# Binding a Hydrophobic Patch and Its Polar Rim on Alanine Racemase

This site on alanine racemase poses a mixed chemical problem: a binder must cover aromatic and aliphatic side chains while satisfying the polar backbone groups beside them. Computation, not experiment, supplies every structure here and judges whether each mutation strengthens, weakens or maintains binding.

Target sequence: MSAVGTKNSICSRHGGFPPRPSSEGEALVKVNGVPVLVDGNVFPDHTDSNSTHNGTAISTRPWFTVNGKALCCVDDPVSCGSVVVSGDATFKVS

Starting binder: MKEIYNAINQELLKKALEYKKSKKSEKEIKKEIRKTVYKLMKKFYKKDYKDYKKISKKEFKKEVKEMEKHAEEAWALLINSIKQQ

Computed backbone of the complex, before any changes:
Amino acid sequence: MSAVGTKNSICSRHGGFPPRPSSEGEALVKVNGVPVLVDGNVFPDHTDSNSTHNGTAISTRPWFTVNGKALCCVDDPVSCGSVVVSGDATFKVS
Amino acid sequence: MKEIYNAINQELLKKALEYKKSKKSEKEIKKEIRKTVYKLMKKFYKKDYKDYKKISKKEFKKEVKEMEKHAEEAWALLINSIKQQ
């Protein structure tokens, strides 16, 4: 069971790149007034003093879609190498 | 497979919106969710087998049961989202 990701969900650090919140969510479905995090939602640029890159959420739950995009949860990867580490624990999914 | 998942979740959203206007019991809703999943999975597997391996009746029933579990979790999220609006 993993908590549902949301807009402003925090990613993990990877290497020297600090945590940062997602800037996007899918407004069709909200938990406690906050859009859920879905596949392709952007985590904005973060830097390790030498390079800068963004990331996108990658769902591990293809069967649970919102507006055609799969729901992301805590522990799901971000394309840059981070993982989603925060979400809304009110809803946990398998 | 992406199309079948989208079809199921779109129907769940439709039913969640209709549920807001109805007084169906939790038992009735669970039965409708299971019926919806079974119907859509059967339709999709019958129609769109071009890229899929042949599936046994036992394996199909297992996949339906797993999707019913996922659909119930999705339903809980959708209902909560709609009620907060």

The binder is an 85-residue miniprotein. Its helix 1 meets the target loop from Pro62 to Thr65, while helix 3 covers the target's Val29, Val31, Phe64 and Phe91. Each trial modifies, and is compared with, the working design, meaning the best so far.

## The hydrophobic patch and its neighbors

Trial 1 puts serine in place of Asn9 and phenylalanine in place of Leu77. Asn9 hydrogen-bonds to the target's Trp63 backbone and touches Thr65, while Leu77 nestles among target Val29, Val31, Phe64 and Phe91. The pair is predicted to be harmful. Ser9 bonds to target Thr65 instead, and Phe77 also reaches target Val4 and Val93, but binder Met67 and Ser81 lose packing. The larger ring may disturb the fit, or the lost Trp63 bond may matter.

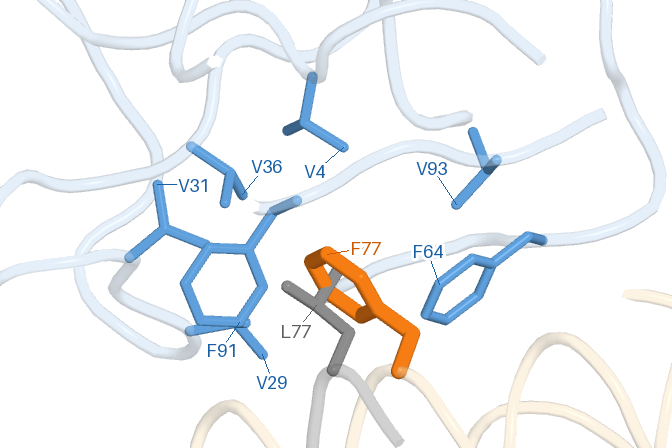
Phenylalanine (orange) in place of Leu77 (gray), with target residues in blue, including Val29, Val31, Phe64 and Phe91. In every panel, a dashed line is a polar contact in that particular model; some don't hold up in repeat predictions, and the text doesn't count them.

Trial 2 brings arginine in place of Tyr5, which lies against target Pro62 and Trp63, and asparagine in place of Ser81, which touches target Val29 and bonds to the Lys30 backbone. Together they are predicted to diminish binding sharply. No reliable bound arrangement emerges, so contacts cannot assign the blame.

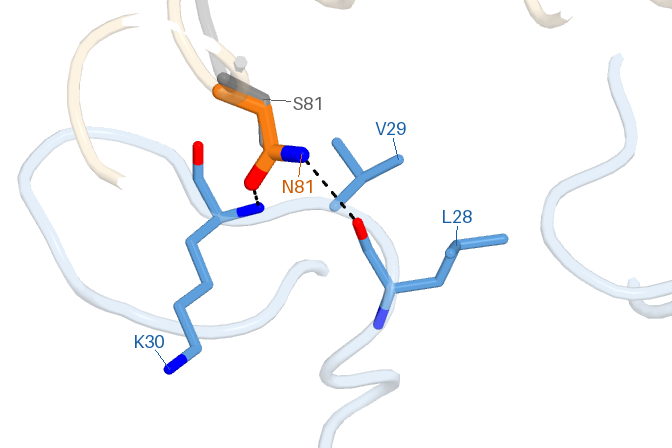
Asparagine in place of Ser81, with target Leu28, Val29 and Lys30.

Trial 3 tests valine in place of Ser81 and methionine in place of Gln84. The original residues bond to the target backbone at Lys30 and Asn32, respectively. The prediction is that this is very harmful. Both newcomers settle against target Phe91, and binder Leu77 leaves target Val29. Added nonpolar contact probably cannot repay the two lost hydrogen bonds.

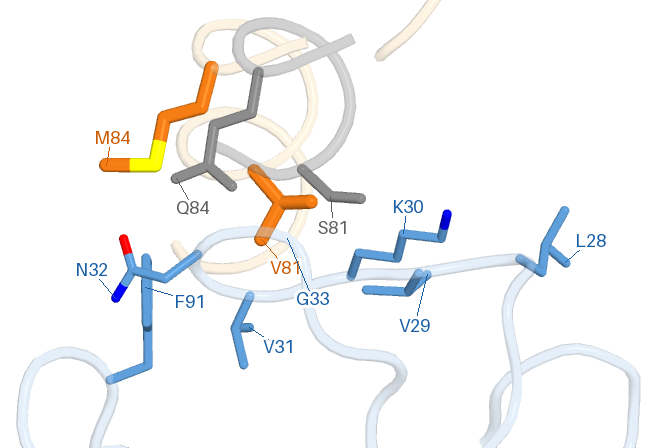
Valine in place of Ser81 and methionine in place of Gln84, with target Val29, Lys30, Asn32 and Phe91.

## The tryptophan loop and the target's C-terminus

Trial 4 has lysine in place of Asn6, which touches and hydrogen-bonds to target Thr65. This mutation is predicted to diminish binding. Lysine finds no lasting partner, and binder Leu13 slips off target Leu28. A short amide seems to suit the threonine better than a long, flexible cation.

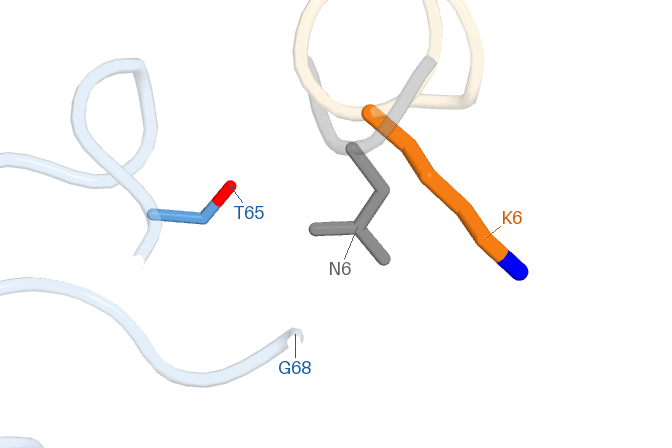
Lysine in place of Asn6, with target Thr65 and Gly68.

Trial 5 combines alanine in place of Asn6, the partner of target Thr65, with proline in place of Ala74, which rests on target Phe64. The combination is predicted to be severely harmful, and the complex cannot be modelled with confidence. Alanine has no side-chain hydrogen bond to offer, and proline likely distorts helix 3.

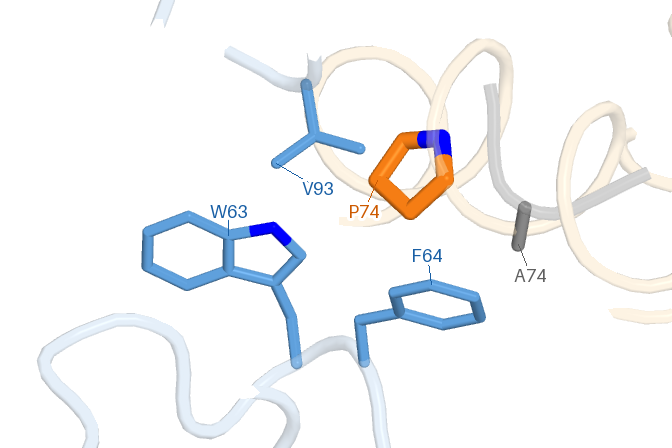
Proline in place of Ala74, with target Trp63, Phe64 and Val93.

Trial 6 introduces serine in place of Glu73 and isoleucine in place of Ala76. Glu73 lies against target Val93 and Ser94, bonding to the latter's backbone and side chain; Ala76 grazes target Phe91. Predicted binding diminishes greatly. Ser73 only brushes target Phe64, and Ile76 holds no contact, suggesting that the lost grip on the target's C-terminus is costly.

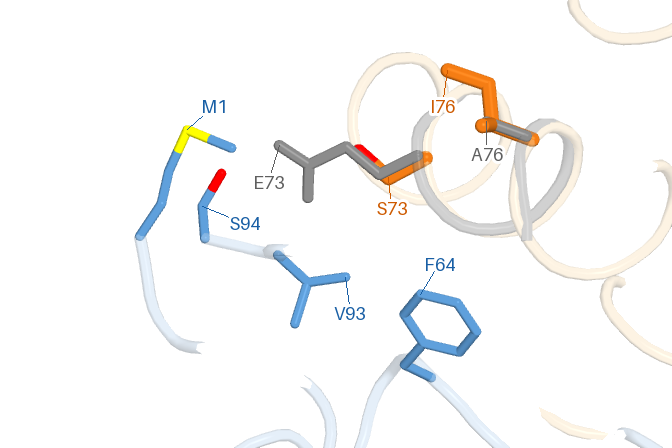
Serine in place of Glu73 and isoleucine in place of Ala76, with target Phe64, Val93 and Ser94.

Trial 7 sets arginine in place of Ala74, whose methyl group meets target Phe64. This alone is predicted to be very harmful. Arginine keeps that contact and bonds to the target's Trp63 backbone, while binder Asn9 gains a bond to the target's Thr65 backbone. These gains do not explain the result; perhaps a bulky, charged group is expensive to bury here.

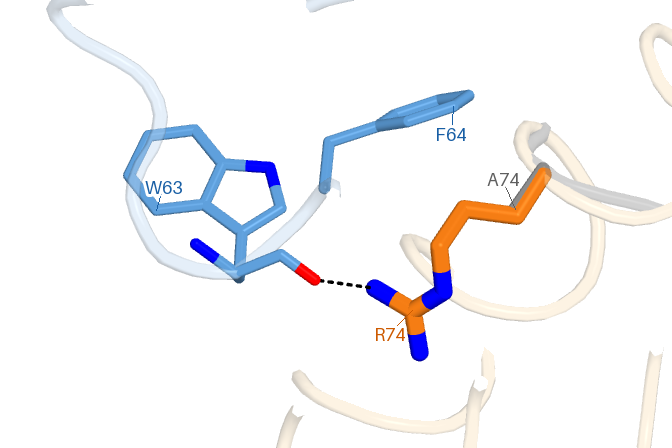
Arginine in place of Ala74, with target Trp63 and Phe64.

Trial 8 uses isoleucine in place of Leu13, which contacts target Leu28, and aspartate in place of His70, which leans on and hydrogen-bonds to target Trp63. Binding is predicted to diminish steeply. The binder's placement becomes uncertain, leaving the cause open, although aspartate seems an unlikely substitute for a ring against tryptophan.

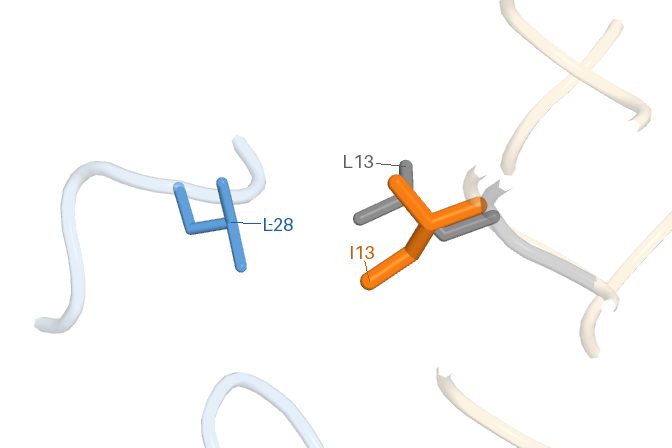
Isoleucine in place of Leu13, overlaid on the earlier design's pose, with target Leu28.

Trial 9 puts proline in place of Glu73, the link to target Val93 and Ser94. It is predicted to be highly harmful, and no dependable pose results. Proline removes both the carboxylate and a backbone NH, so it plausibly damages interface and helix together.

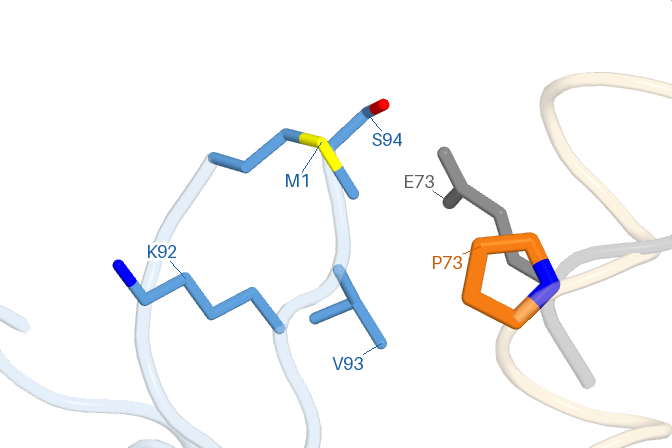
Proline in place of Glu73, with target Lys92, Val93 and Ser94.

## The strand residues and the Thr65 contact

Trial 10 pairs arginine in place of Lys31, a helix 2 residue without stable target contact, with histidine in place of Asn80, which touches target Phe91. The pair is predicted to boost binding and enters the working design. His80 meets target Val31 as well as Phe91 and bonds to the Asn32 backbone. Binder Arg31 remains unengaged, so histidine is the likelier contributor, though neither is tested alone.

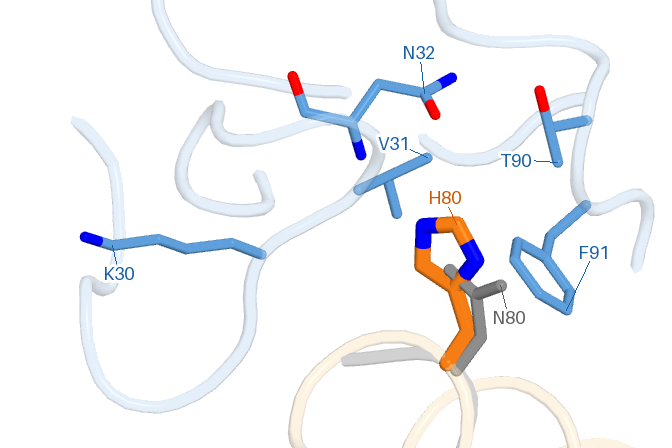
Histidine in place of Asn80, with target Val31, Asn32 and Phe91.

Trial 11 has leucine in place of Lys2 and glutamate in place of Leu78. The originals just graze target Gly68 and Val29, respectively. These mutations are predicted to be very harmful. Leu2 skims target Pro62 and Thr65, and Glu78 skims Val29. Despite gains elsewhere, binder His80 loses its backbone bond. A charge beside the target's valine may be the problem.

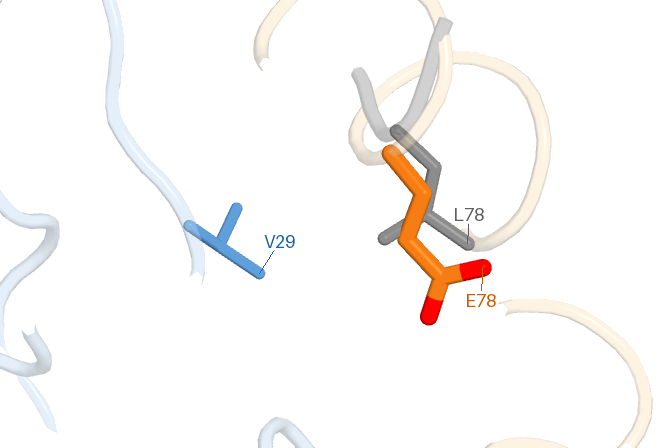
Glutamate in place of Leu78, with target Val29.

Trial 12 tests tyrosine in place of Asn6, bonded to target Thr65, and asparagine in place of His80, which engages target Val31, Asn32 and Phe91. The two are predicted to diminish binding substantially. Tyr6 rests on target Gly68, and Asn80 retains only Phe91. Each position gives up a hydrogen bond, and both losses may count.

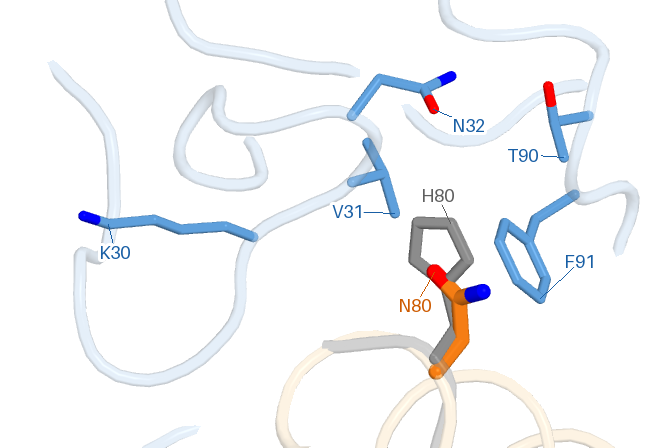
Asparagine in place of His80, with target Val31, Asn32 and Phe91.

Trial 13 offers target Thr65 another partner, serine in place of Asn6. The mutation is predicted to be harmful. Serine scarcely reaches the threonine, suggesting that length matters as well as polarity.

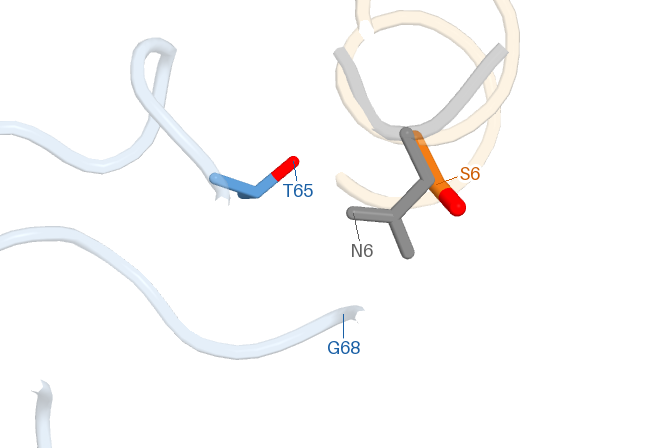
Serine in place of Asn6, with target Thr65 and Gly68.

Trial 14 introduces phenylalanine in place of Leu78, which makes only glancing contact with target Val29. Predicted to be helpful, it joins the working design. The ring now sits against Val29, while binder Asn9, Glu73 and Ala76 gain packing with target Phe64, Ser94 and Phe91, respectively. A larger nonpolar group probably fills space that leucine and glutamate leave open.

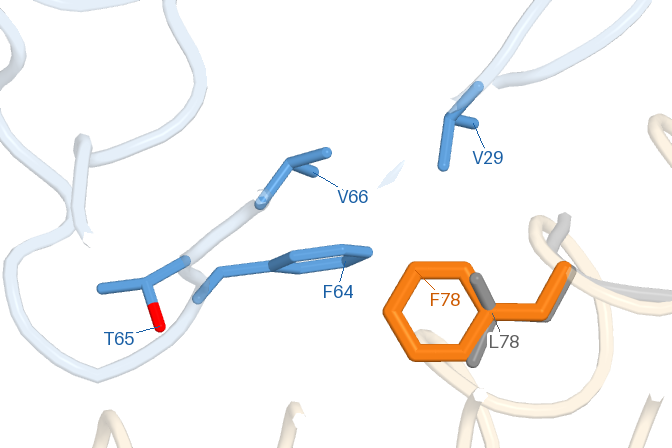
Phenylalanine in place of Leu78, with target Val29, Phe64 and Val66.

## Around the Trp63 ring

Trial 15 brings arginine in place of His70, which both touches and bonds to target Trp63. The exchange is predicted to be harmless but no improvement, so histidine stays. Arginine keeps the packing without the bond, and binder Asn9 trades contact with target Phe64 for a bond to Thr65. Covering the tryptophan may matter more than bonding to it.

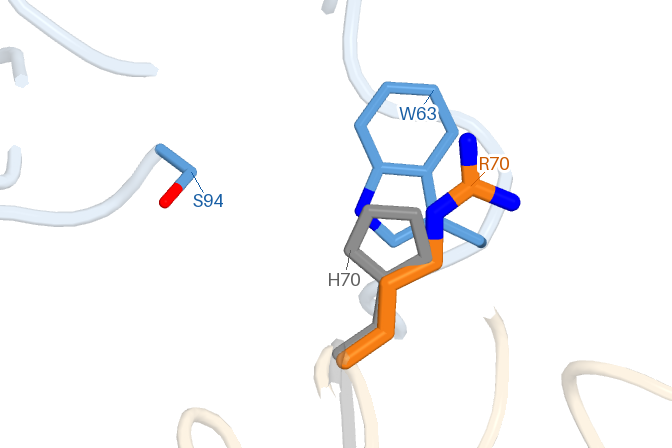
Arginine in place of His70, with target Trp63 and Ser94.

Trial 16 uses glutamine in place of Met67, which by now only brushes target Trp63. Predicted binding is essentially unchanged, and methionine remains. Glutamine's contact is equally faint, and binder Asn9 makes the same trade as in trial 15. The position appears peripheral.

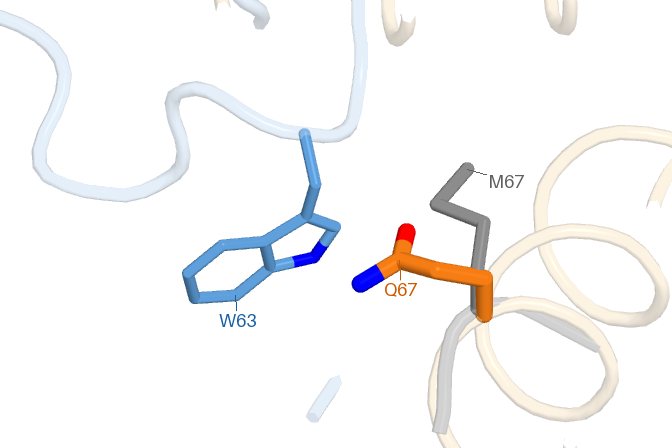
Glutamine in place of Met67, with target Trp63.

## The whole interface

The best design comes from trial 14 and is predicted to bind better than the start. It carries arginine in place of Lys31, phenylalanine in place of Leu78 and histidine in place of Asn80.

Final binder: MKEIYNAINQELLKKALEYKKSKKSEKEIKREIRKTVYKLMKKFYKKDYKDYKKISKKEFKKEVKEMEKHAEEAWALFIHSIKQQ

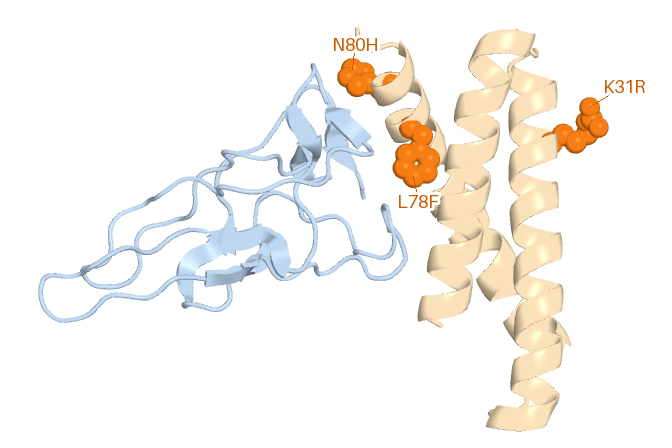
The final complex, with the target pale blue, the binder pale orange and the mutated side chains as orange spheres.

Over the target's hydrophobic patch, the predictions favor a binder with small Ala74, aliphatic Leu77, aromatic Phe78 and probably the His80 ring. That histidine still covers target Val31 and Phe91 in the final model, though its bond to Asn32 is no longer evident.

Around the rim, they favor keeping the binder's hydrogen-bonding side chains: Asn6 for target Thr65, Asn9 for the Trp63 backbone, Glu73 for Ser94 and Ser81 for the Lys30 backbone. Binder Tyr5 and either histidine or arginine at position 70 cover target Trp63, while Leu13 meets target Leu28. Evidence for binder positions 5, 9, 13, 77, 80 and 81 comes only from paired mutations.

The predictions argue against proline in helix 3, a bulky cation at position 74, probably a charge at position 78, and giving up well-placed hydrogen bonds merely to add nonpolar contact.